# Substitutions in a minibinder against a C-type lysozyme inhibitor domain protein

The target is a C-type lysozyme inhibitor domain-containing protein from Alteromonadales.

Target sequence: MKVYLALIAILLSLTACSDLKTSTAYQCDDESVKLNIINNSEAELIFNNKVHVLNHEKSASGNKYISEEVLFWGKGKEAMLIIAGKKRQCTKV

Starting binder sequence: SIKALLKEIKRNIKKATQLVNRGEVMMEKGLPALIPEMKRIAKEVDKILKKLKRLIKKAKASGKYPKQVDFQQQMINLLEEELAKIKAAAQ

Computed backbone of the complex, before any changes:
């Protein structure tokens, strides 16, 4: 019974991943930035009180989230943000 | 048209990004047997970057879609930086 409950919980987590959110705060130079991972394909970047929808791009090195005007590339505790034509170095808060 | 040009730039950035990502994996593994493939990747990315530099000049000259063009320029700059790392590791 306990093994079945653990397996069910894992399966429910996998099926709910499309709606599961992970929110991480970063300090990017002098700016506070939040990355909300929505599902395996999408994230939201909160920058200057504006929401930017980003798509996850497969990467062997870290996690890349990109749109037509924004890149957020996280590797461990560090990240790079390109937005408004400016590259910023970010650290997880 | 400017829209067709921006699409071409986007496609080439994506292609170069995929190659650079593969080269970075090989660089992190650090296996000497991978050096010839890293050199091949670096050559291909160099070719794409030369094309991108020509295309981005044309896009800038139009004066249209400045936010997207500025972003694409920054992506090209990032690809050059990452390519330099792959080249250094393949020496």
């Amino acid at each position: 019974m306990k093994v079945y409950l653990a397996l069910i919980a894992i399966l429910l987590s996998l099926t709910a991943c499309s709606d599961l959110k992970t929110s991480t705060a970063y300090q990017c130079d002098d700016e506070s930035v939040k990355l909300n991972i929505i599902n395996n394909s999408e994230a939201e970047l909160i920058f200057n009180n504006k929401v930017h929808v980003l798509n996850h791009e497969k990467s062997a090195s870290g996690n890349k989230y990109i749109s037509e005007e924004v890149l957020f590339w996280g590797k461990g505790k560090e990240a790079m943000l390109i937005i408004a034509g400016k590259k910023r170095q970010c650290t997880k808060v | 048209s400017i829209k067709a040009l921006l699409k071409e730039i986007k496609r080439n950035i994506k292609k170069a990004t995929q190659l650079v990502n593969r080269g970075e994996v090989m660089m992190e593994k650090g296996l000497p047997a991978l050096i010839p493939e890293m050199k091949r990747i670096a050559k291909e990315v160099d070719k794409i970057l030369k094309k991108l530099k020509r295309l981005i000049k044309k896009a800038k000259a139009s004066g249209k879609y400045p936010k997207q063009v500025d972003f694409q320029q920054q992506m090209i700059n990032l690809l050059e930086e990452e390519l330099a790392k792959i080249k250094a590791a393949a020496q």

All structures and outcomes described here come from computation, and none from experiment.

(1) The first mutant combines T17K in helix 1 of the binder with Q74S in helix 3. T17 only grazes target K64, while Q74 rests against target I82 and G85 and hydrogen-bonds to the G85 backbone. The binder bearing both substitutions is predicted to stick about as well as the starting design, which is retained. K17 forms a salt bridge with target E57, and S74 keeps the I82 contact and the backbone bond. Elsewhere, binder N21 shifts its hydrogen bond from target K64 to the A60 backbone, and binder L78 loses target W73. Gains and losses may simply cancel.

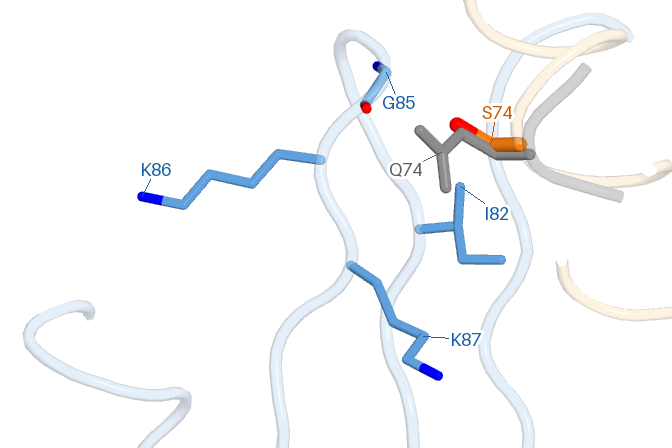
Q74S beside target I82, G85, K86 and K87, with the old side chain gray, the new one orange and target residues blue. The close-ups each come from a single predicted structure, whose polar contacts are dashed; only those that persist from model to model count as bonds in the text.

(2) E24N and E28Y replace two helix 1 glutamates at the margin of the interface, where both brush target S61 and E24 also brushes target W73. This mutant is a weaker predicted hit than the starting design and is set aside. It has no reliable bound model, so contacts cannot explain the decline or assign it to either substitution.

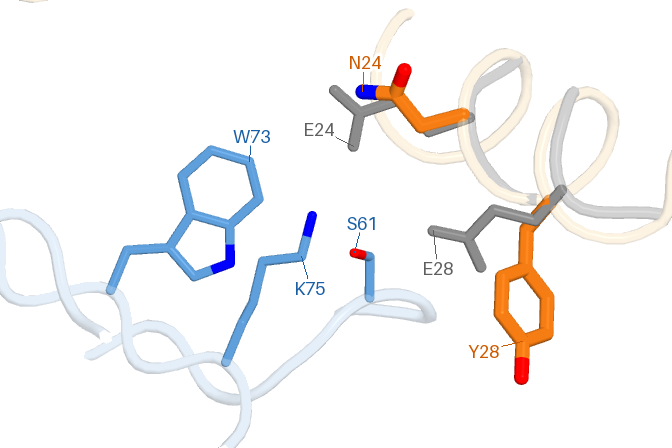
E24N and E28Y, overlaid on the earlier design's pose, with target S61, W73 and K75.

(3) D70A trims a helix 3 aspartate that makes only glancing contact with target G85. Adding it should make binding tighter, and the mutant becomes the best design so far. A70 touches G85 just as lightly, and binder N21 loses its hydrogen bond to target K64, so no new contact accounts for the gain. Alanine may help by favoring the helix, or by removing a carboxylate that has no partner on the target.

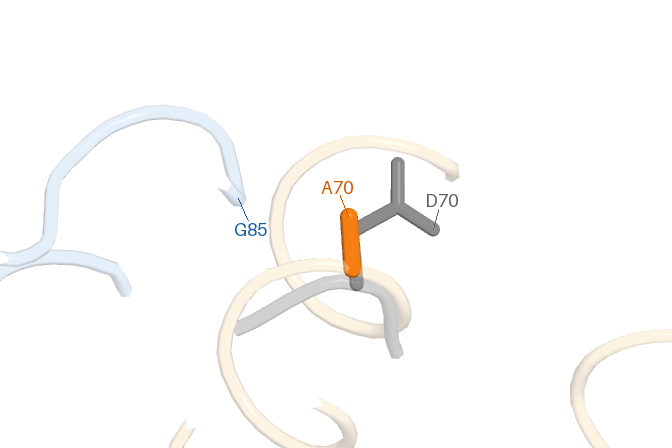
D70A beside target G85.

(4) F71W enlarges a helix 3 phenylalanine that nestles among target I66, E68, E69, V70, L71 and I82. Under this substitution the interface is expected to become far weaker than in the best design so far, and F71 stays. The mutant cannot be placed on the target with confidence. A plausible reading is that this largely nonpolar site fits a phenyl ring closely and accommodates the larger indole poorly.

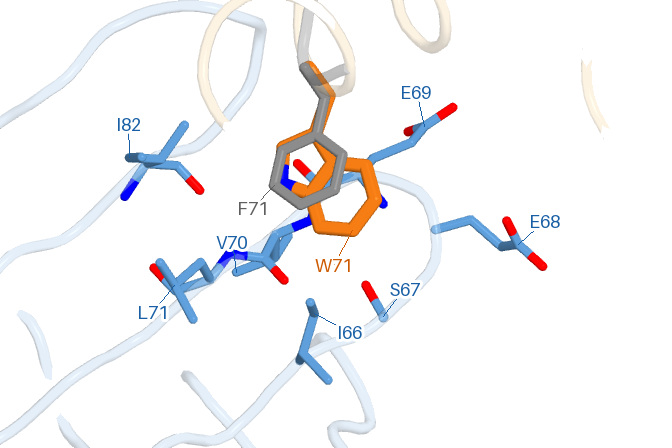
F71W, overlaid on the earlier design's pose, with target I66, S67, E68, E69, V70, L71 and I82.

(5) A70Y puts an aromatic ring where the binder's alanine skims target G85. The binder bearing it is predicted to stick less well than the best design so far, so alanine is kept. Y70 does lie against target G85 and K86, but three contacts disappear: binder V25 with target A60, binder Q68 with target E68, and binder F71 with target I66. The ring seems to gain its own contacts by nudging the rest of the binder out of position.

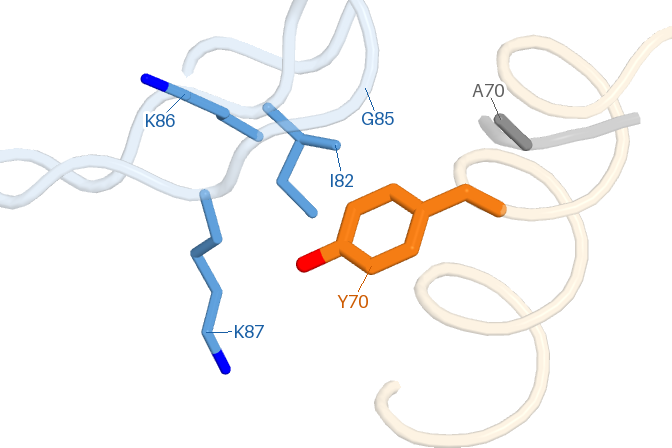
A70Y with target I82, G85, K86 and K87.

(6) P66V replaces a proline early in helix 3 that has no persistent contact with the target. The mutant is computed to be a hit comparable to the best design so far, and it is not carried forward. V66 likewise stays clear of the target, which suggests that this position has little bearing on the interface.

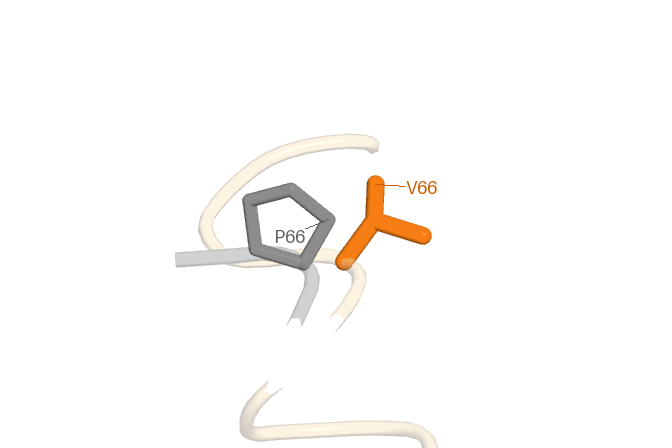
P66V, with no target residue near enough to be drawn.

(7) F71I exchanges the binder's ring, seated between target I66, I82 and the stretch from E68 to L71, for a branched aliphatic side chain. It should make binding far weaker than in the best design so far, and it is dropped. No dependable bound arrangement emerges. Hydrophobicity alone appears insufficient, probably because isoleucine lacks the reach and flat face of phenylalanine.

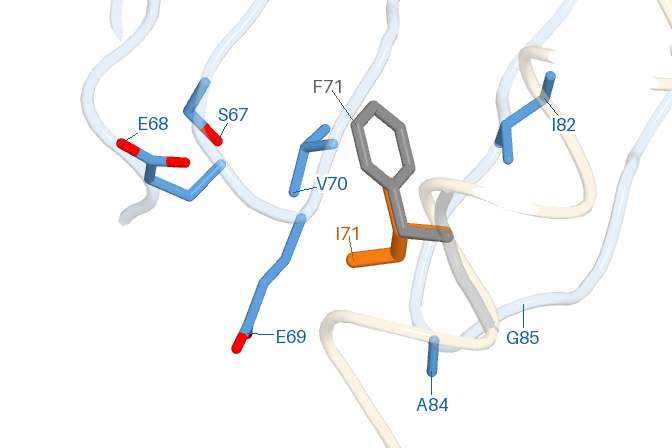
F71I, overlaid on the earlier design's pose, with target S67, E68, E69, V70, I82, A84 and G85.

(8) F71Q places a flexible amide at the same binder position, where the ring meets target I66, V70, L71, I82 and two loop glutamates. The modelled interface becomes weaker than in the best design so far, and F71 again stays. The decline is smaller than with tryptophan or isoleucine, although the binding geometry is too uncertain to show why. A polar amide is presumably a poor partner for the nonpolar side chains here.

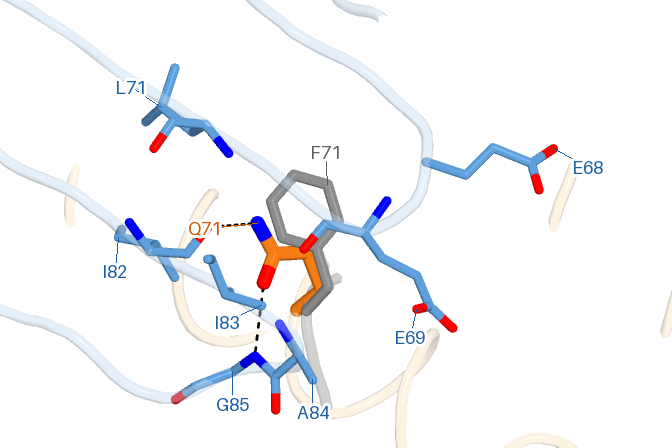
F71Q with target E68, E69, L71, I82, I83, A84 and G85.

(9) N21M alters a helix 1 asparagine that, in the best design so far, leans on target S59 and hydrogen-bonds to the backbone of target A60. The binder bearing methionine is predicted to stick far worse, and N21 is retained. Its placement on the target is unresolved. Methionine is longer and lacks the amide, so the loss of a short polar link to this loop is a likely cause.

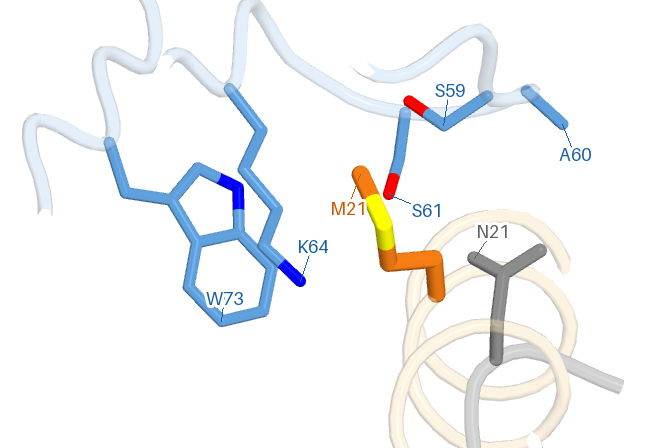
N21M with target S59, A60, S61, K64 and W73.

(10) A70Q and E82L both fall in helix 3, where A70 lightly touches target G85 and E82 lies against target W73. This mutant is a weaker predicted hit than the best design so far, and neither substitution is kept. Q70 only grazes target A84 and G85, L82 maintains the W73 contact, and binder N21 regains its hydrogen bond to target K64. These contacts do not explain the decline, and either substitution could be responsible.

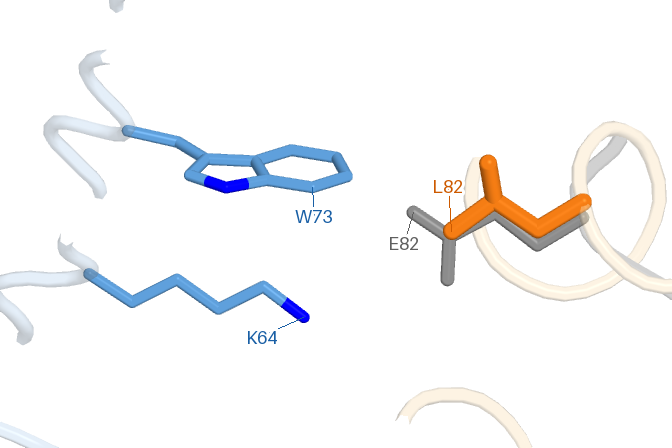
E82L with target K64 and W73.

(11) E81R reverses the charge of a helix 3 glutamate that forms a salt bridge with target K87. Adding it to the best design so far should make binding far weaker, so E81 remains. The mutant yields no trustworthy complex. Arginine would both break the ion pair and bring a positive charge up to the lysine, which probably accounts for the size of the effect.

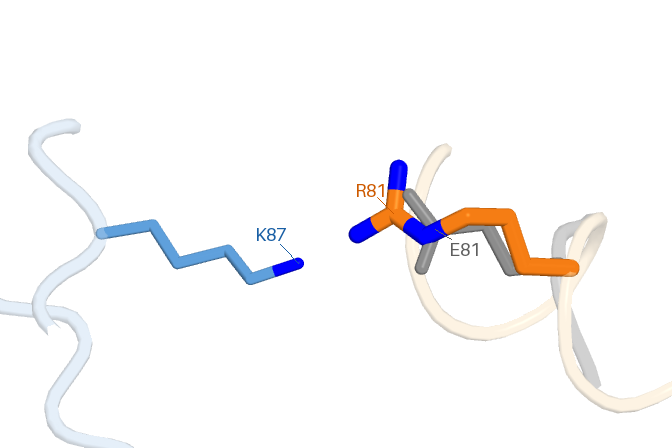
E81R beside target K87.

(12) K14R changes a helix 1 lysine with no lasting target contact, and Q74F replaces the glutamine that meets target I82 and bonds to the G85 backbone. Under this pair the interface is expected to become far weaker than in the best design so far, and both are discarded. No bound position is well defined. Suspicion falls on Q74F, whose bulky ring cannot supply the hydrogen bond, but it is not tested alone.

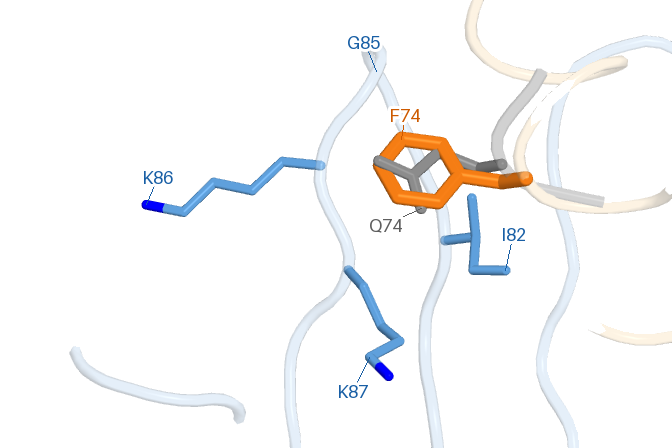
Q74F with target I82, G85, K86 and K87.

(13) Q68R introduces a positive charge in helix 3, where binder Q68 hydrogen-bonds to target E68. The binder bearing it is predicted to stick better than the best design so far, and Q68R is carried forward with D70A. In this model R68 only brushes target E68 and E69, so direct contact does not explain the gain. Longer-range attraction between the arginine and this acidic loop is a reasonable inference.

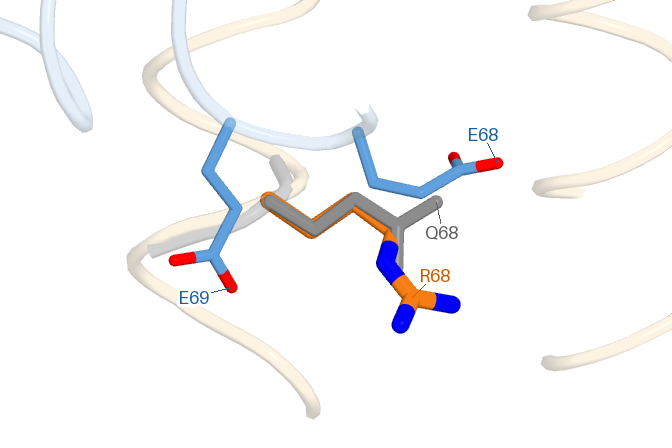
Q68R beside target E68 and E69.

(14) F71N puts a short amide in place of the binder's ring, which now touches target A84 as well as I66, E68 to L71, and I82. The mutant is computed to be a far weaker hit than the best design so far and is set aside. Like the other substitutions here, it gives no reliable complex. Asparagine is probably too small and too polar to fill the site.

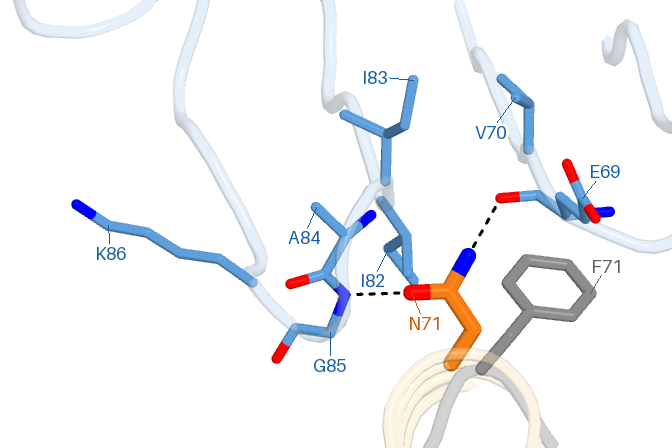
F71N with target E69, V70, I82, I83, A84, G85 and K86.

(15) Q74Y and M75Y install adjacent tyrosines in helix 3, where Q74 contacts target I82 and G85 and M75 rests on target L71. Adding them to the best design so far should make binding far weaker, and neither is kept. Y74 lies against target I82, K86 and K87 but lacks the bond to the G85 backbone. Y75 contacts target I66 and L71 and hydrogen-bonds to target E57 and K64. The lost backbone bond or the bulk of two rings may outweigh these additions, although the individual effects cannot be separated.

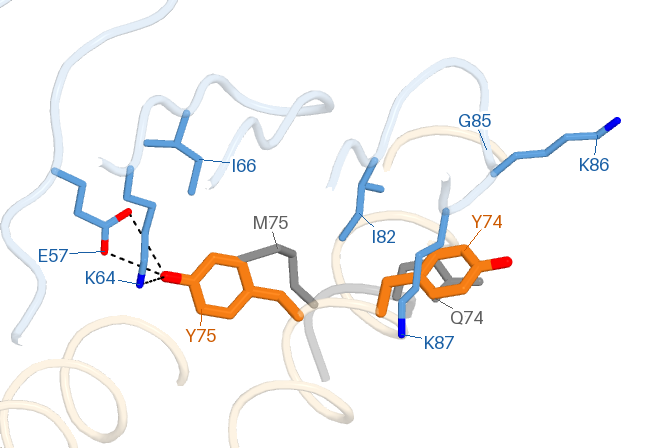
Q74Y and M75Y with target E57, K64, I66, I82, G85, K86 and K87.

(16) T17D and M75L change the helix 1 threonine that grazes target K64 and the helix 3 methionine that rests on target L71. Under these substitutions the modelled interface becomes stronger than in the best design so far, and both are carried forward. D17 forms a salt bridge with K64, despite lying near the like charge of target E57, and L75 preserves the L71 contact. Binder N21 gains contact with target S59, while binder V25 loses target A60. The ion pair, the less flexible leucine or both could underlie the improvement.

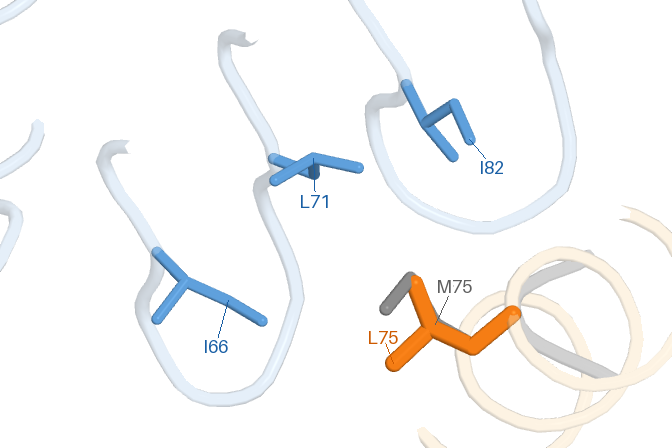
M75L with target I66, L71 and I82.

(17) E28W replaces a helix 1 glutamate that skims target A60, and Q74V shortens the glutamine that touches target I82 and bonds to the G85 backbone. The binder bearing both is predicted to stick far worse than the best design so far, which is retained. W28 finds no stable contact, and V74 still meets I82 and G85 but without the hydrogen bond. Binder K67 and F71 both lose target A84, including a backbone-to-backbone bond from F71. This points to a loosened hold on that loop, though a contribution from E28W cannot be excluded.

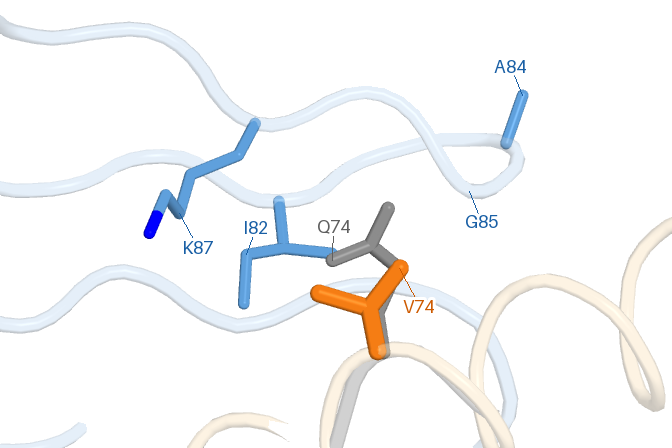
Q74V with target I82, A84, G85 and K87.

The best design overall is mutant 16, which carries T17D, Q68R, D70A and M75L. It is predicted to bind far better than the starting design, and its interface is modelled with confidence.

Final binder sequence: SIKALLKEIKRNIKKADQLVNRGEVMMEKGLPALIPEMKRIAKEVDKILKKLKRLIKKAKASGKYPKRVAFQQQLINLLEEELAKIKAAAQ

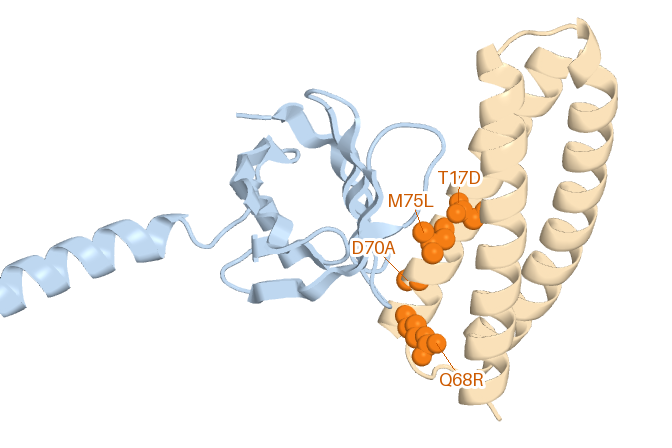
The whole final complex, with the target pale blue, the binder pale orange and the side chains that differ from the start as orange spheres.

The predictions favor a binder whose helix 3 covers the nonpolar face of the target's strands. Phenylalanine at position 71 is central, fitting among target I66, V70, L71 and I82, while leucines at 75 and 78 extend the contact over target L71, W73 and M80. Around this core they favor hydrogen bonds to the target backbone, from Q74 to G85 (serine also makes this bond) and from N21 to the loop spanning K58 to A60. Complementary charges complete the final model, with binder K10 and R68 pairing with target E68, binder D17 with target K64, and binder E81 with target K87. At binder position 70, alanine fares best of the residues tried.

The predictions disfavor larger, aliphatic or polar replacements for binder F71, methionine at 21, a positive charge at 81 and bulk at 70. Mutants with an aromatic residue or valine at 74 also fare very poorly, although each carries a second substitution. Added contacts are a poor guide when they come at the expense of those already holding the two helices on the target.